# Changes to a minibinder against a Nonomuraea DUF4180 protein

The target was a DUF4180 domain-containing protein from Nonomuraea.

Target sequence: MDAVYVYEEDGEPLRGADDALDLIAAAWAAGAAWVAVPAHRLHDDFFRLHTGVAGEMAQKFVNYRRGLAIVGDVSRHAVAGSAFQAWVHESNRGSHLWFVDDLPGLAARLVPAGGGEAGTQASSR

Starting binder sequence: NPFISDEPLTEEEVRAIREAIAEFVKRFPEAEEGLRFYVEALERGEGVSAVELRALYIEIKELLAQ

The two are predicted to dock like this:
Amino acid sequence: MDAVYVYEEDGEPLRGADDALDLIAAAWAAGAAWVAVPAHRLHDDFFRLHTGVAGEMAQKFVNYRRGLAIVGDVSRHAVAGSAFQAWVHESNRGSHLWFVDDLPGLAARLVPAGGGEAGTQASSR
Amino acid sequence: NPFISDEPLTEEEVRAIREAIAEFVKRFPEAEEGLRFYVEALERGEGVSAVELRALYIEIKELLAQ
Repeated sequence: MDAVYVYEEDGEPLRGADDALDLIAAAWAAGAAWVAVPAHRLHDDFFRLHTGVAGEMAQKFVNYRRGLAIVGDVSRHAVAGSAFQAWVHESNRGSHLWFVDDLPGLAARLVPAGGGEAGTQASSR
Repeated sequence: NPFISDEPLTEEEVRAIREAIAEFVKRFPEAEEGLRFYVEALERGEGVSAVELRALYIEIKELLAQ
């Protein structure tokens, strides 16, 4: 199970491909396959699909073979039946972008199904 | 529990999404940069899921209706 790089709770809003590349570089330097980003660190444009922010950021993580986990409550952006809600559900069925409530939830998802090896990794160096 | 079909996009849907993006960019020129990601994905036929593209279409149509 690969390490997770947990990003800082405070800082400027993350809003584009350049921010994604910075996160990926930090994860690489830390030996982590996943970056956990607190939901409130994301610019509101991330949660509006037409801005391209989420799509561009997610594509960078796919291209560089890293996972991105958005950690925390996104309910103020994901009204029932909303386009973003549908995308959250689809993303959670995949392997590169997850929306999880907390770090223990992320760690649980990283455990291979039926793999038999113990271990949940919820932190980075 | 998906709200939107995950079946592959039909040719009609691809055309409709392209047209909606073009209309949206005419009304909101600043959106072109962000939407280039989706235009390129549609041209390649890969890189973005059918659910995400349908969700984008719904969002754009909602905003155009305002």

All structures and effects reported here came from computational predictions of the interface, not from measurement.

1. With E59W, the binder was predicted to grip the target far worse than the starting design, the first incumbent. E59, in the binder's third helix, had rested against target R48, L49 and H50, hydrogen bonding to the backbone of L49 and H50 and to the H50 side chain. The mutant could not be placed reliably on the target. Tryptophan is much bulkier and cannot accept those bonds, either of which may explain the loss.

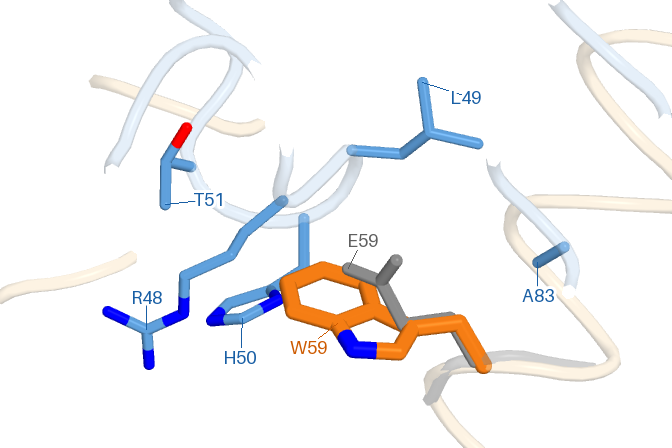
E59W laid onto the earlier pose near target R48, L49 and H50, with the old side chain gray, the new one orange and target residues blue. In every panel, a dashed line is a polar contact in that particular model; the description keeps to bonds found in a majority of the models.

2. The I4M mutant was about level with the incumbent in predicted binding. Position 4, in the binder's N-terminal loop, lay against target A86 whether it held isoleucine or methionine. That small nonpolar contact seemed equally well served by a branched or an unbranched chain, and I4 stayed.

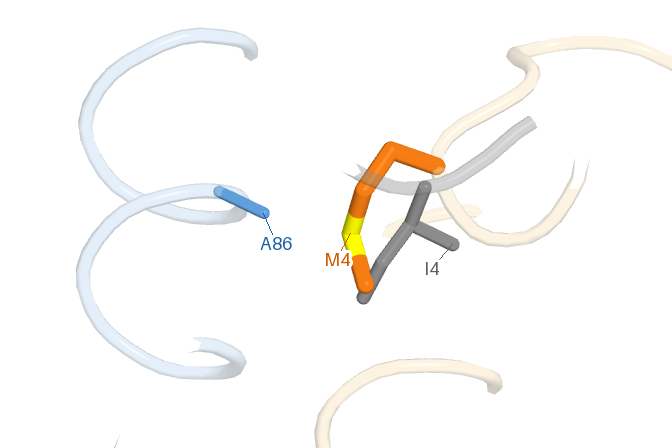
I4M beside target A86.

3. F37W was tried, and modelled binding dropped sharply. F37, in the binder's second helix, had covered G55, E56 and Q59 on a target helix. Tryptophan still reached G55 and Q59 but lost E56. A glycine leaves helix backbone exposed for a flat ring to lie on, and the larger indole probably fitted that patch less well than the phenyl ring.

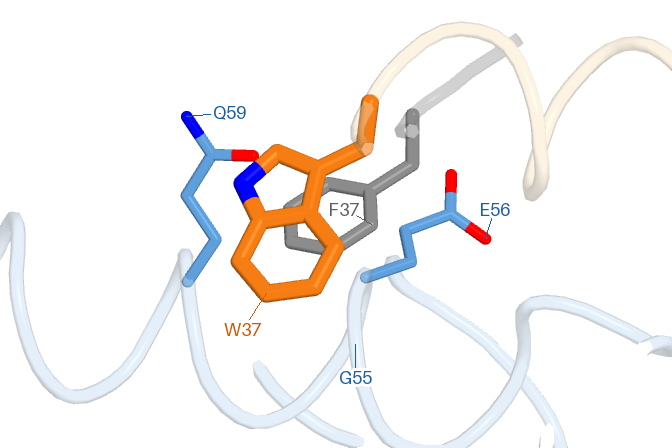
F37W with target G55, E56 and Q59.

4. For the L56R mutant, the interface was predicted to bind far worse. L56, in the binder's third helix, had nestled against target L49 and H50, and with arginine there was no dependable bound arrangement. A long, charged side chain was probably a poor substitute at a spot where leucine had supplied nonpolar packing.

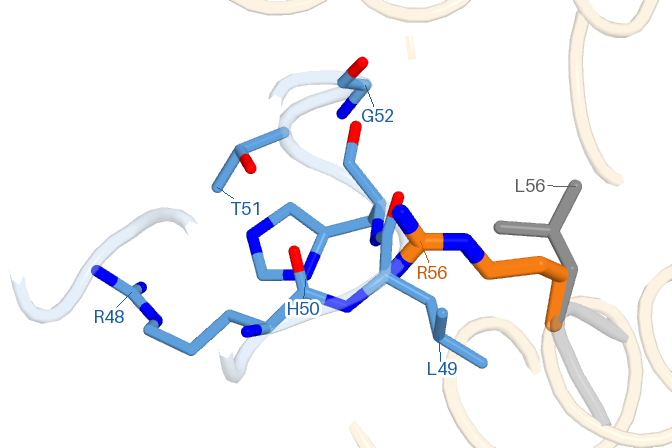
L56R laid onto the earlier pose, with the target stretch from R48 to G52.

5. Swapping in F3W, E52I, E59I and I60L gave a far weaker predicted binder. In the incumbent, loop residue F3 lay on target H89. Along the binder's third helix, E52 hydrogen bonded to target W87, E59 bonded to target L49 and H50, and I60 grazed H50. The mutant's position on the target was uncertain. Replacing both glutamates with nonpolar residues was a plausible cause, but no single change could be blamed.

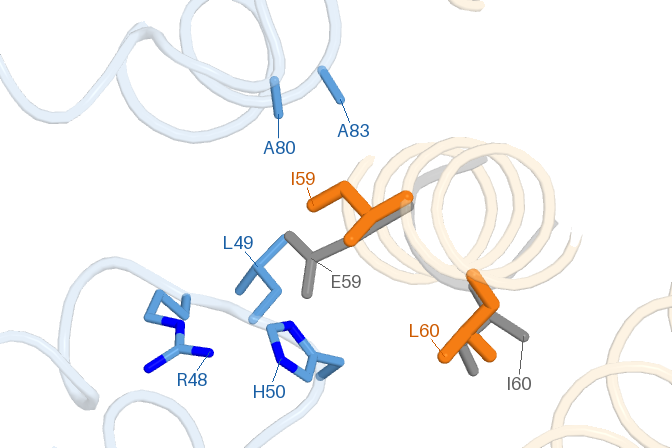
E59I and I60L near target R48, L49, H50 and A83.

6. The expected effect of N1G was that binding became neither appreciably stronger nor weaker. The binder's first residue had only brushed target H89, and as glycine it brushed target G81 instead. This end of the loop appeared to contribute little in either form, and the change was not kept.

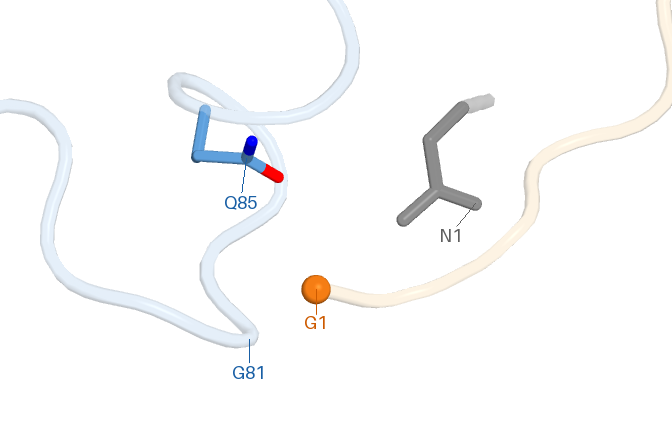
N1G near target G81 and Q85, with the old binder laid onto the new pose.

7. With V51Y, E52V, E59Y and I60L, all in its third helix, the binder had a far poorer predicted grip. V51 had fitted against target A86 and E90, beside the bond from binder E52 to target W87, while E59 had held the target's L49 and H50. No trustworthy complex emerged. The new rings may have crowded the interface as the glutamates' hydrogen bonds were lost, though the changes could not be judged separately.

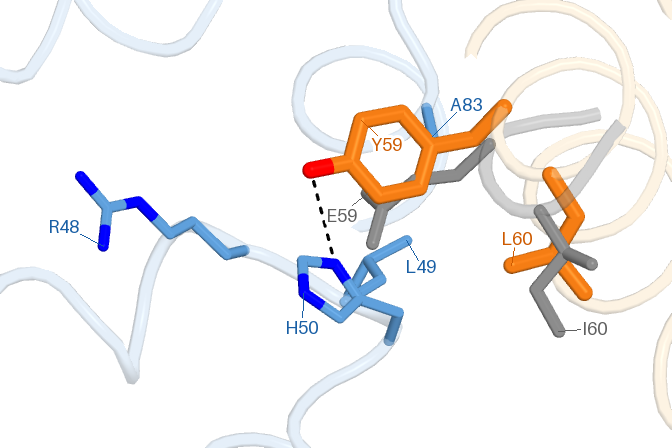
E59Y and I60L with target R48, L49, H50 and A83.

8. The E59T mutant was computed to be a much weaker binder than the incumbent. It had no well-defined placement on the target. Threonine is small and polar, so excess bulk could not be the whole problem at this position. More likely, bonding to target L49 and H50 depended on the reach of glutamate, its carboxylate, or both.

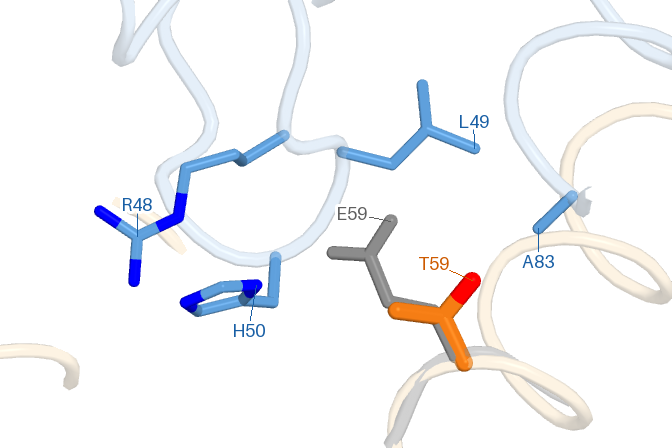
E59T laid onto the earlier pose beside target R48, L49, H50 and A83.

9. F3M, R44M, A55P and L56A were tried together, and predicted binding fell steeply. Binder F3 had touched target H89, A55 had met target A83, and L56 had met target L49 and H50. R44, in the binder's second helix, had no consistent partner. The mutant did not dock convincingly. Proline may have distorted the third helix and alanine may have left a gap at position 56, but neither effect was isolated.

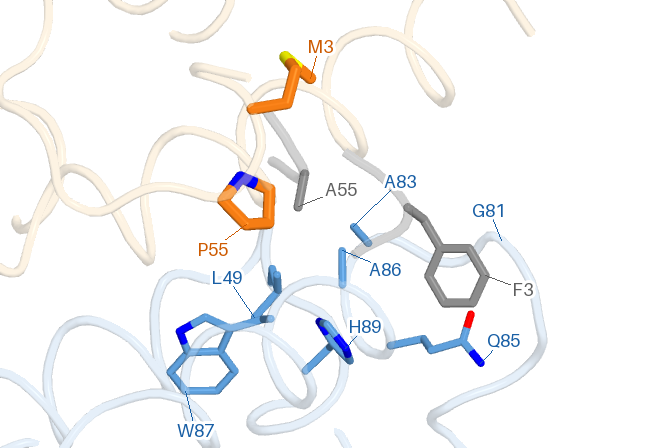
A55P and F3M among target residues including A83, A86, W87 and H89.

10. For the L56Y mutant, the modelled interface bound far worse. Leucine's contacts with target L49 and H50 gave way to a complex too uncertain to interpret. Tyrosine is uncharged and offers ample nonpolar surface, which suggested that size and shape mattered here as well as polarity.

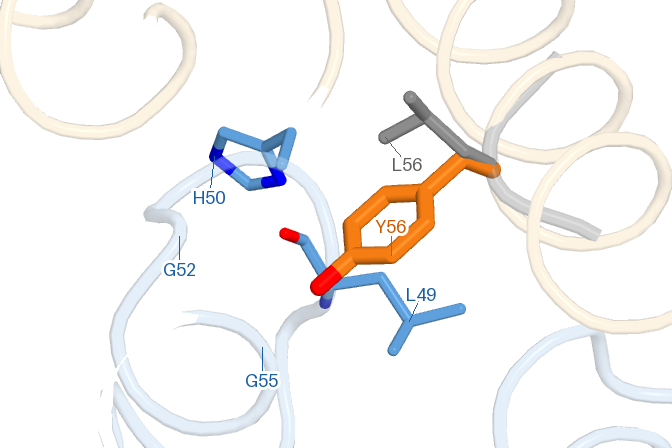
L56Y laid onto the earlier pose near target L49, H50, G52 and G55.

11. Swapping in L56H left the binder much weaker in the prediction, again without a reliable bound position. Histidine is closer to leucine in size, but it is flat and polar. Together with arginine and tyrosine, it implied that the surface formed by target L49 and H50 preferred a compact aliphatic partner.

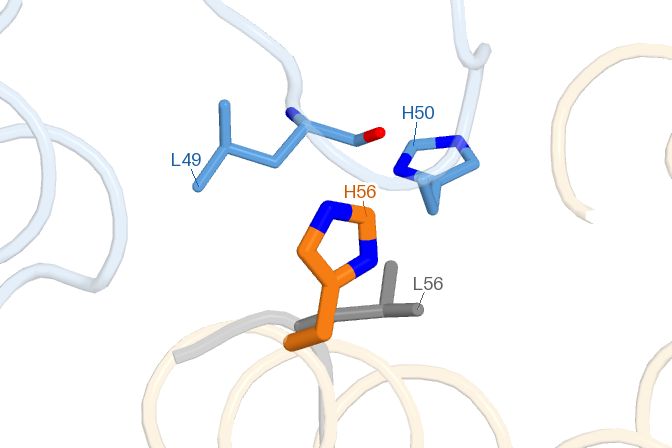
L56H beside target L49 and H50.

12. The predicted effect of I60L alone was stronger binding, and this mutant became the incumbent. Both side chains at this third-helix position only skimmed target H50, so the contacts did not explain the gain. Leucine's greater preference for helices may have helped. The same change had been part of mutants 5 and 7, where its companions presumably overwhelmed any benefit.

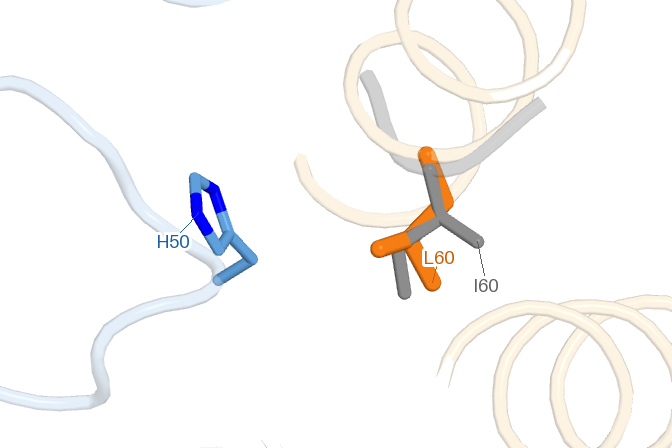
I60L next to target H50.

13. With E59Q, the binder was predicted to hold the target far less well than the new incumbent. E59 had still been bonded to the backbone of target L49 and H50 and to the H50 side chain, whereas the mutant found no clear placement. Glutamine has the same reach but trades a charged oxygen for an amide NH2. This pointed to the carboxylate itself, which accepts hydrogen bonds through both oxygens and may also have suited nearby target R48.

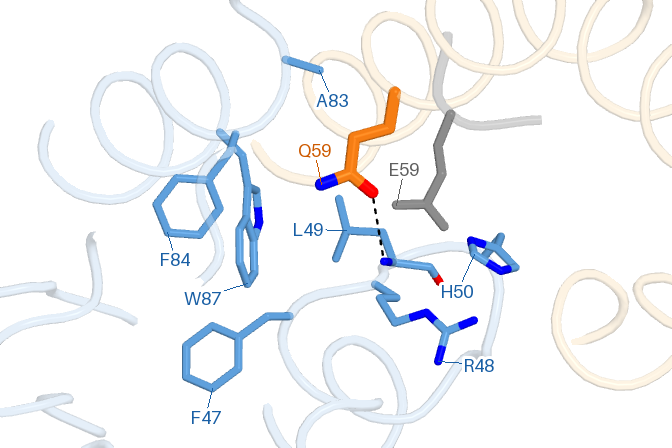
E59Q among target residues including R48, L49, H50 and A83.

14. The F37W mutant, now carrying I60L, was a far weaker predicted binder than the incumbent. Phenylalanine had spanned target G55, E56 and Q59, while tryptophan kept only G55. The agreement with mutant 3 supported the inference that the larger ring sat poorly on this stretch of target helix.

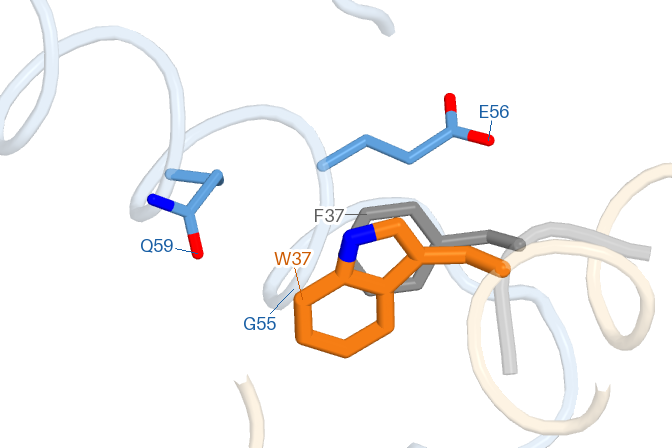
F37W alongside target G55, E56 and Q59.

15. F24Y was tried, and binding held roughly steady in the model. This residue in the binder's first helix leaned on target H50 with or without the added hydroxyl. The ring common to both side chains probably supplied the contact, and F24 was retained.

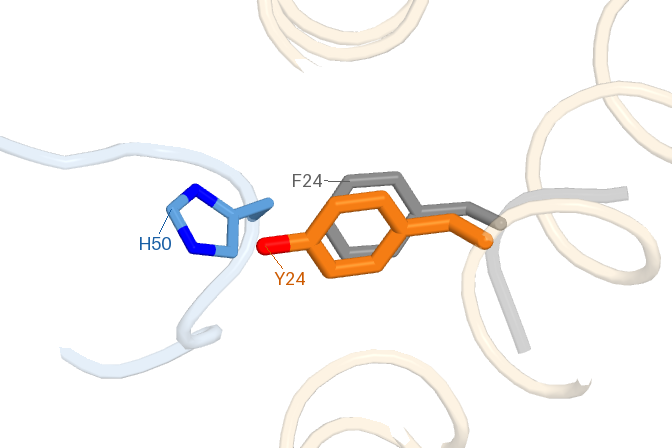
F24Y beside target H50.

16. For the E52Q mutant, the interface was predicted to bind better, and the change joined I60L in the incumbent. E52 had lain against target W87, by then without the hydrogen bond seen in the starting design. Glutamine kept that contact and added target E90, while binder S49 gained a hydrogen bond to E90. Removing a negative charge near the target's glutamate probably eased repulsion and let the surfaces settle together.

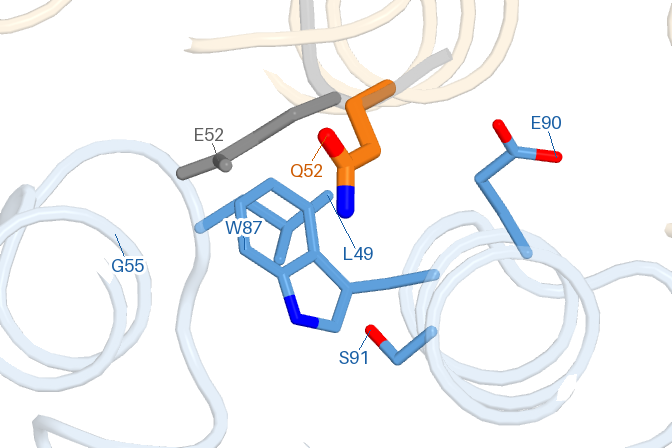
E52Q with target residues including L49, W87 and E90.

17. Swapping in E59K produced a far weaker binder in the prediction. Glutamate's bonds to target L49 and H50 were replaced by no credible binding arrangement. Lysine cannot accept those bonds, and it would bring a positive charge toward target R48. Like every earlier replacement here, it was consistent with a need for the carboxylate in this pose.

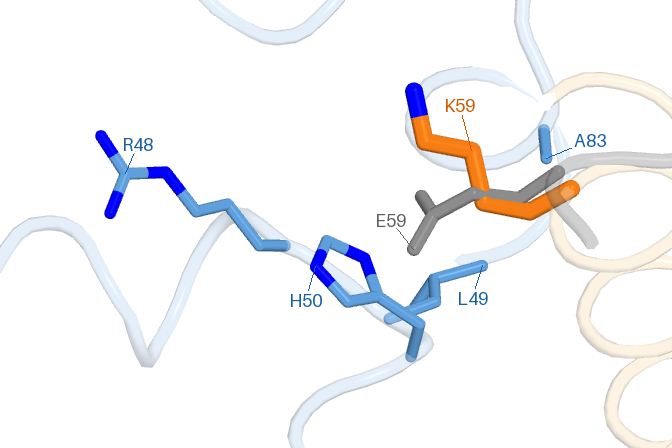
E59K near target R48, L49, H50 and A83.

18. The computed effect of F3P, D6S, Y38F and L63E together was stronger binding, and all were kept. In the binder's loop, F3 no longer had a lasting contact and proline made none, while D6S gave up a salt bridge to target R93. In the second helix, Y38F lost a hydrogen bond to the backbone of target L49, but the ring stayed on L49 and W87 and exchanged G52 for G55. In the third helix, E63 met target H50 as leucine had. The pose also shifted, moving binder I4 from target A86 to G81 and binder F37 from target E56 to A58. Binder S49 lost its bond to target E90, and binder E33 came near the like-charged target E56. Better seating of the rings may have outweighed these costs, but the contacts did not settle the cause, and no one change could be credited.

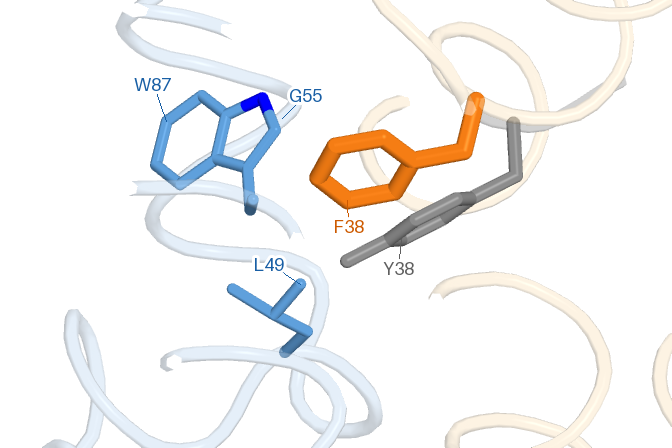
Y38F with target L49, G55 and W87, the old binder laid onto the new pose.

Mutant 18 was the best design overall, carrying F3P, D6S, Y38F, E52Q, I60L and L63E. It was predicted to bind far better than the starting design, and its interface was modelled with confidence.

Final binder sequence: NPPISSEPLTEEEVRAIREAIAEFVKRFPEAEEGLRFFVEALERGEGVSAVQLRALYIELKEELAQ

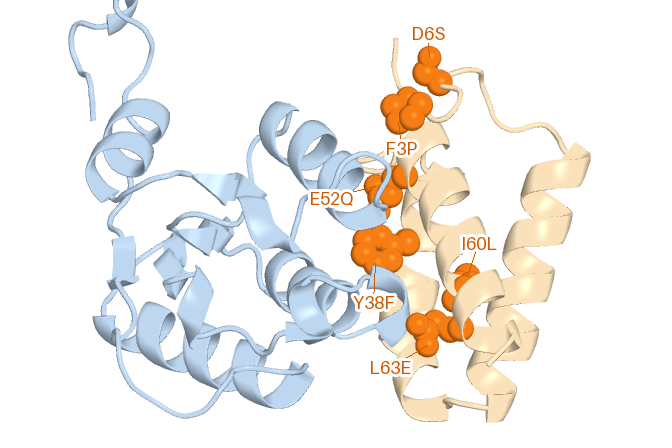
The whole final complex, with the target pale blue, the binder pale orange and side chains that differ from the start as orange spheres.

The predictions favored a binder that surrounded target L49 and H50 with mostly nonpolar side chains. Binder L56 touched both, F38 lay on L49, and F24, L35, L60 and E63 gathered around H50. Leucine was preferred to arginine, tyrosine or histidine at position 56, and to isoleucine at 60. Glutamate was strongly preferred at 59, even over glutamine. In the final pose, however, E59 bonded to the backbone of target A83 instead of L49 and H50, and no replacement was tested in that arrangement.

Elsewhere, the predictions favored phenylalanine at binder position 37, over target G55, A58 and Q59, and neutral glutamine at 52, against target W87. The binder's small V51 and A55 met target A86 and A83 respectively, though neither was changed alone. The single changes at binder positions 1, 4 and 24 made little difference. The clearest things to avoid, for predicted binding, were losing the carboxylate at 59, putting a charged or aromatic residue at 56, and enlarging the ring at 37 to tryptophan.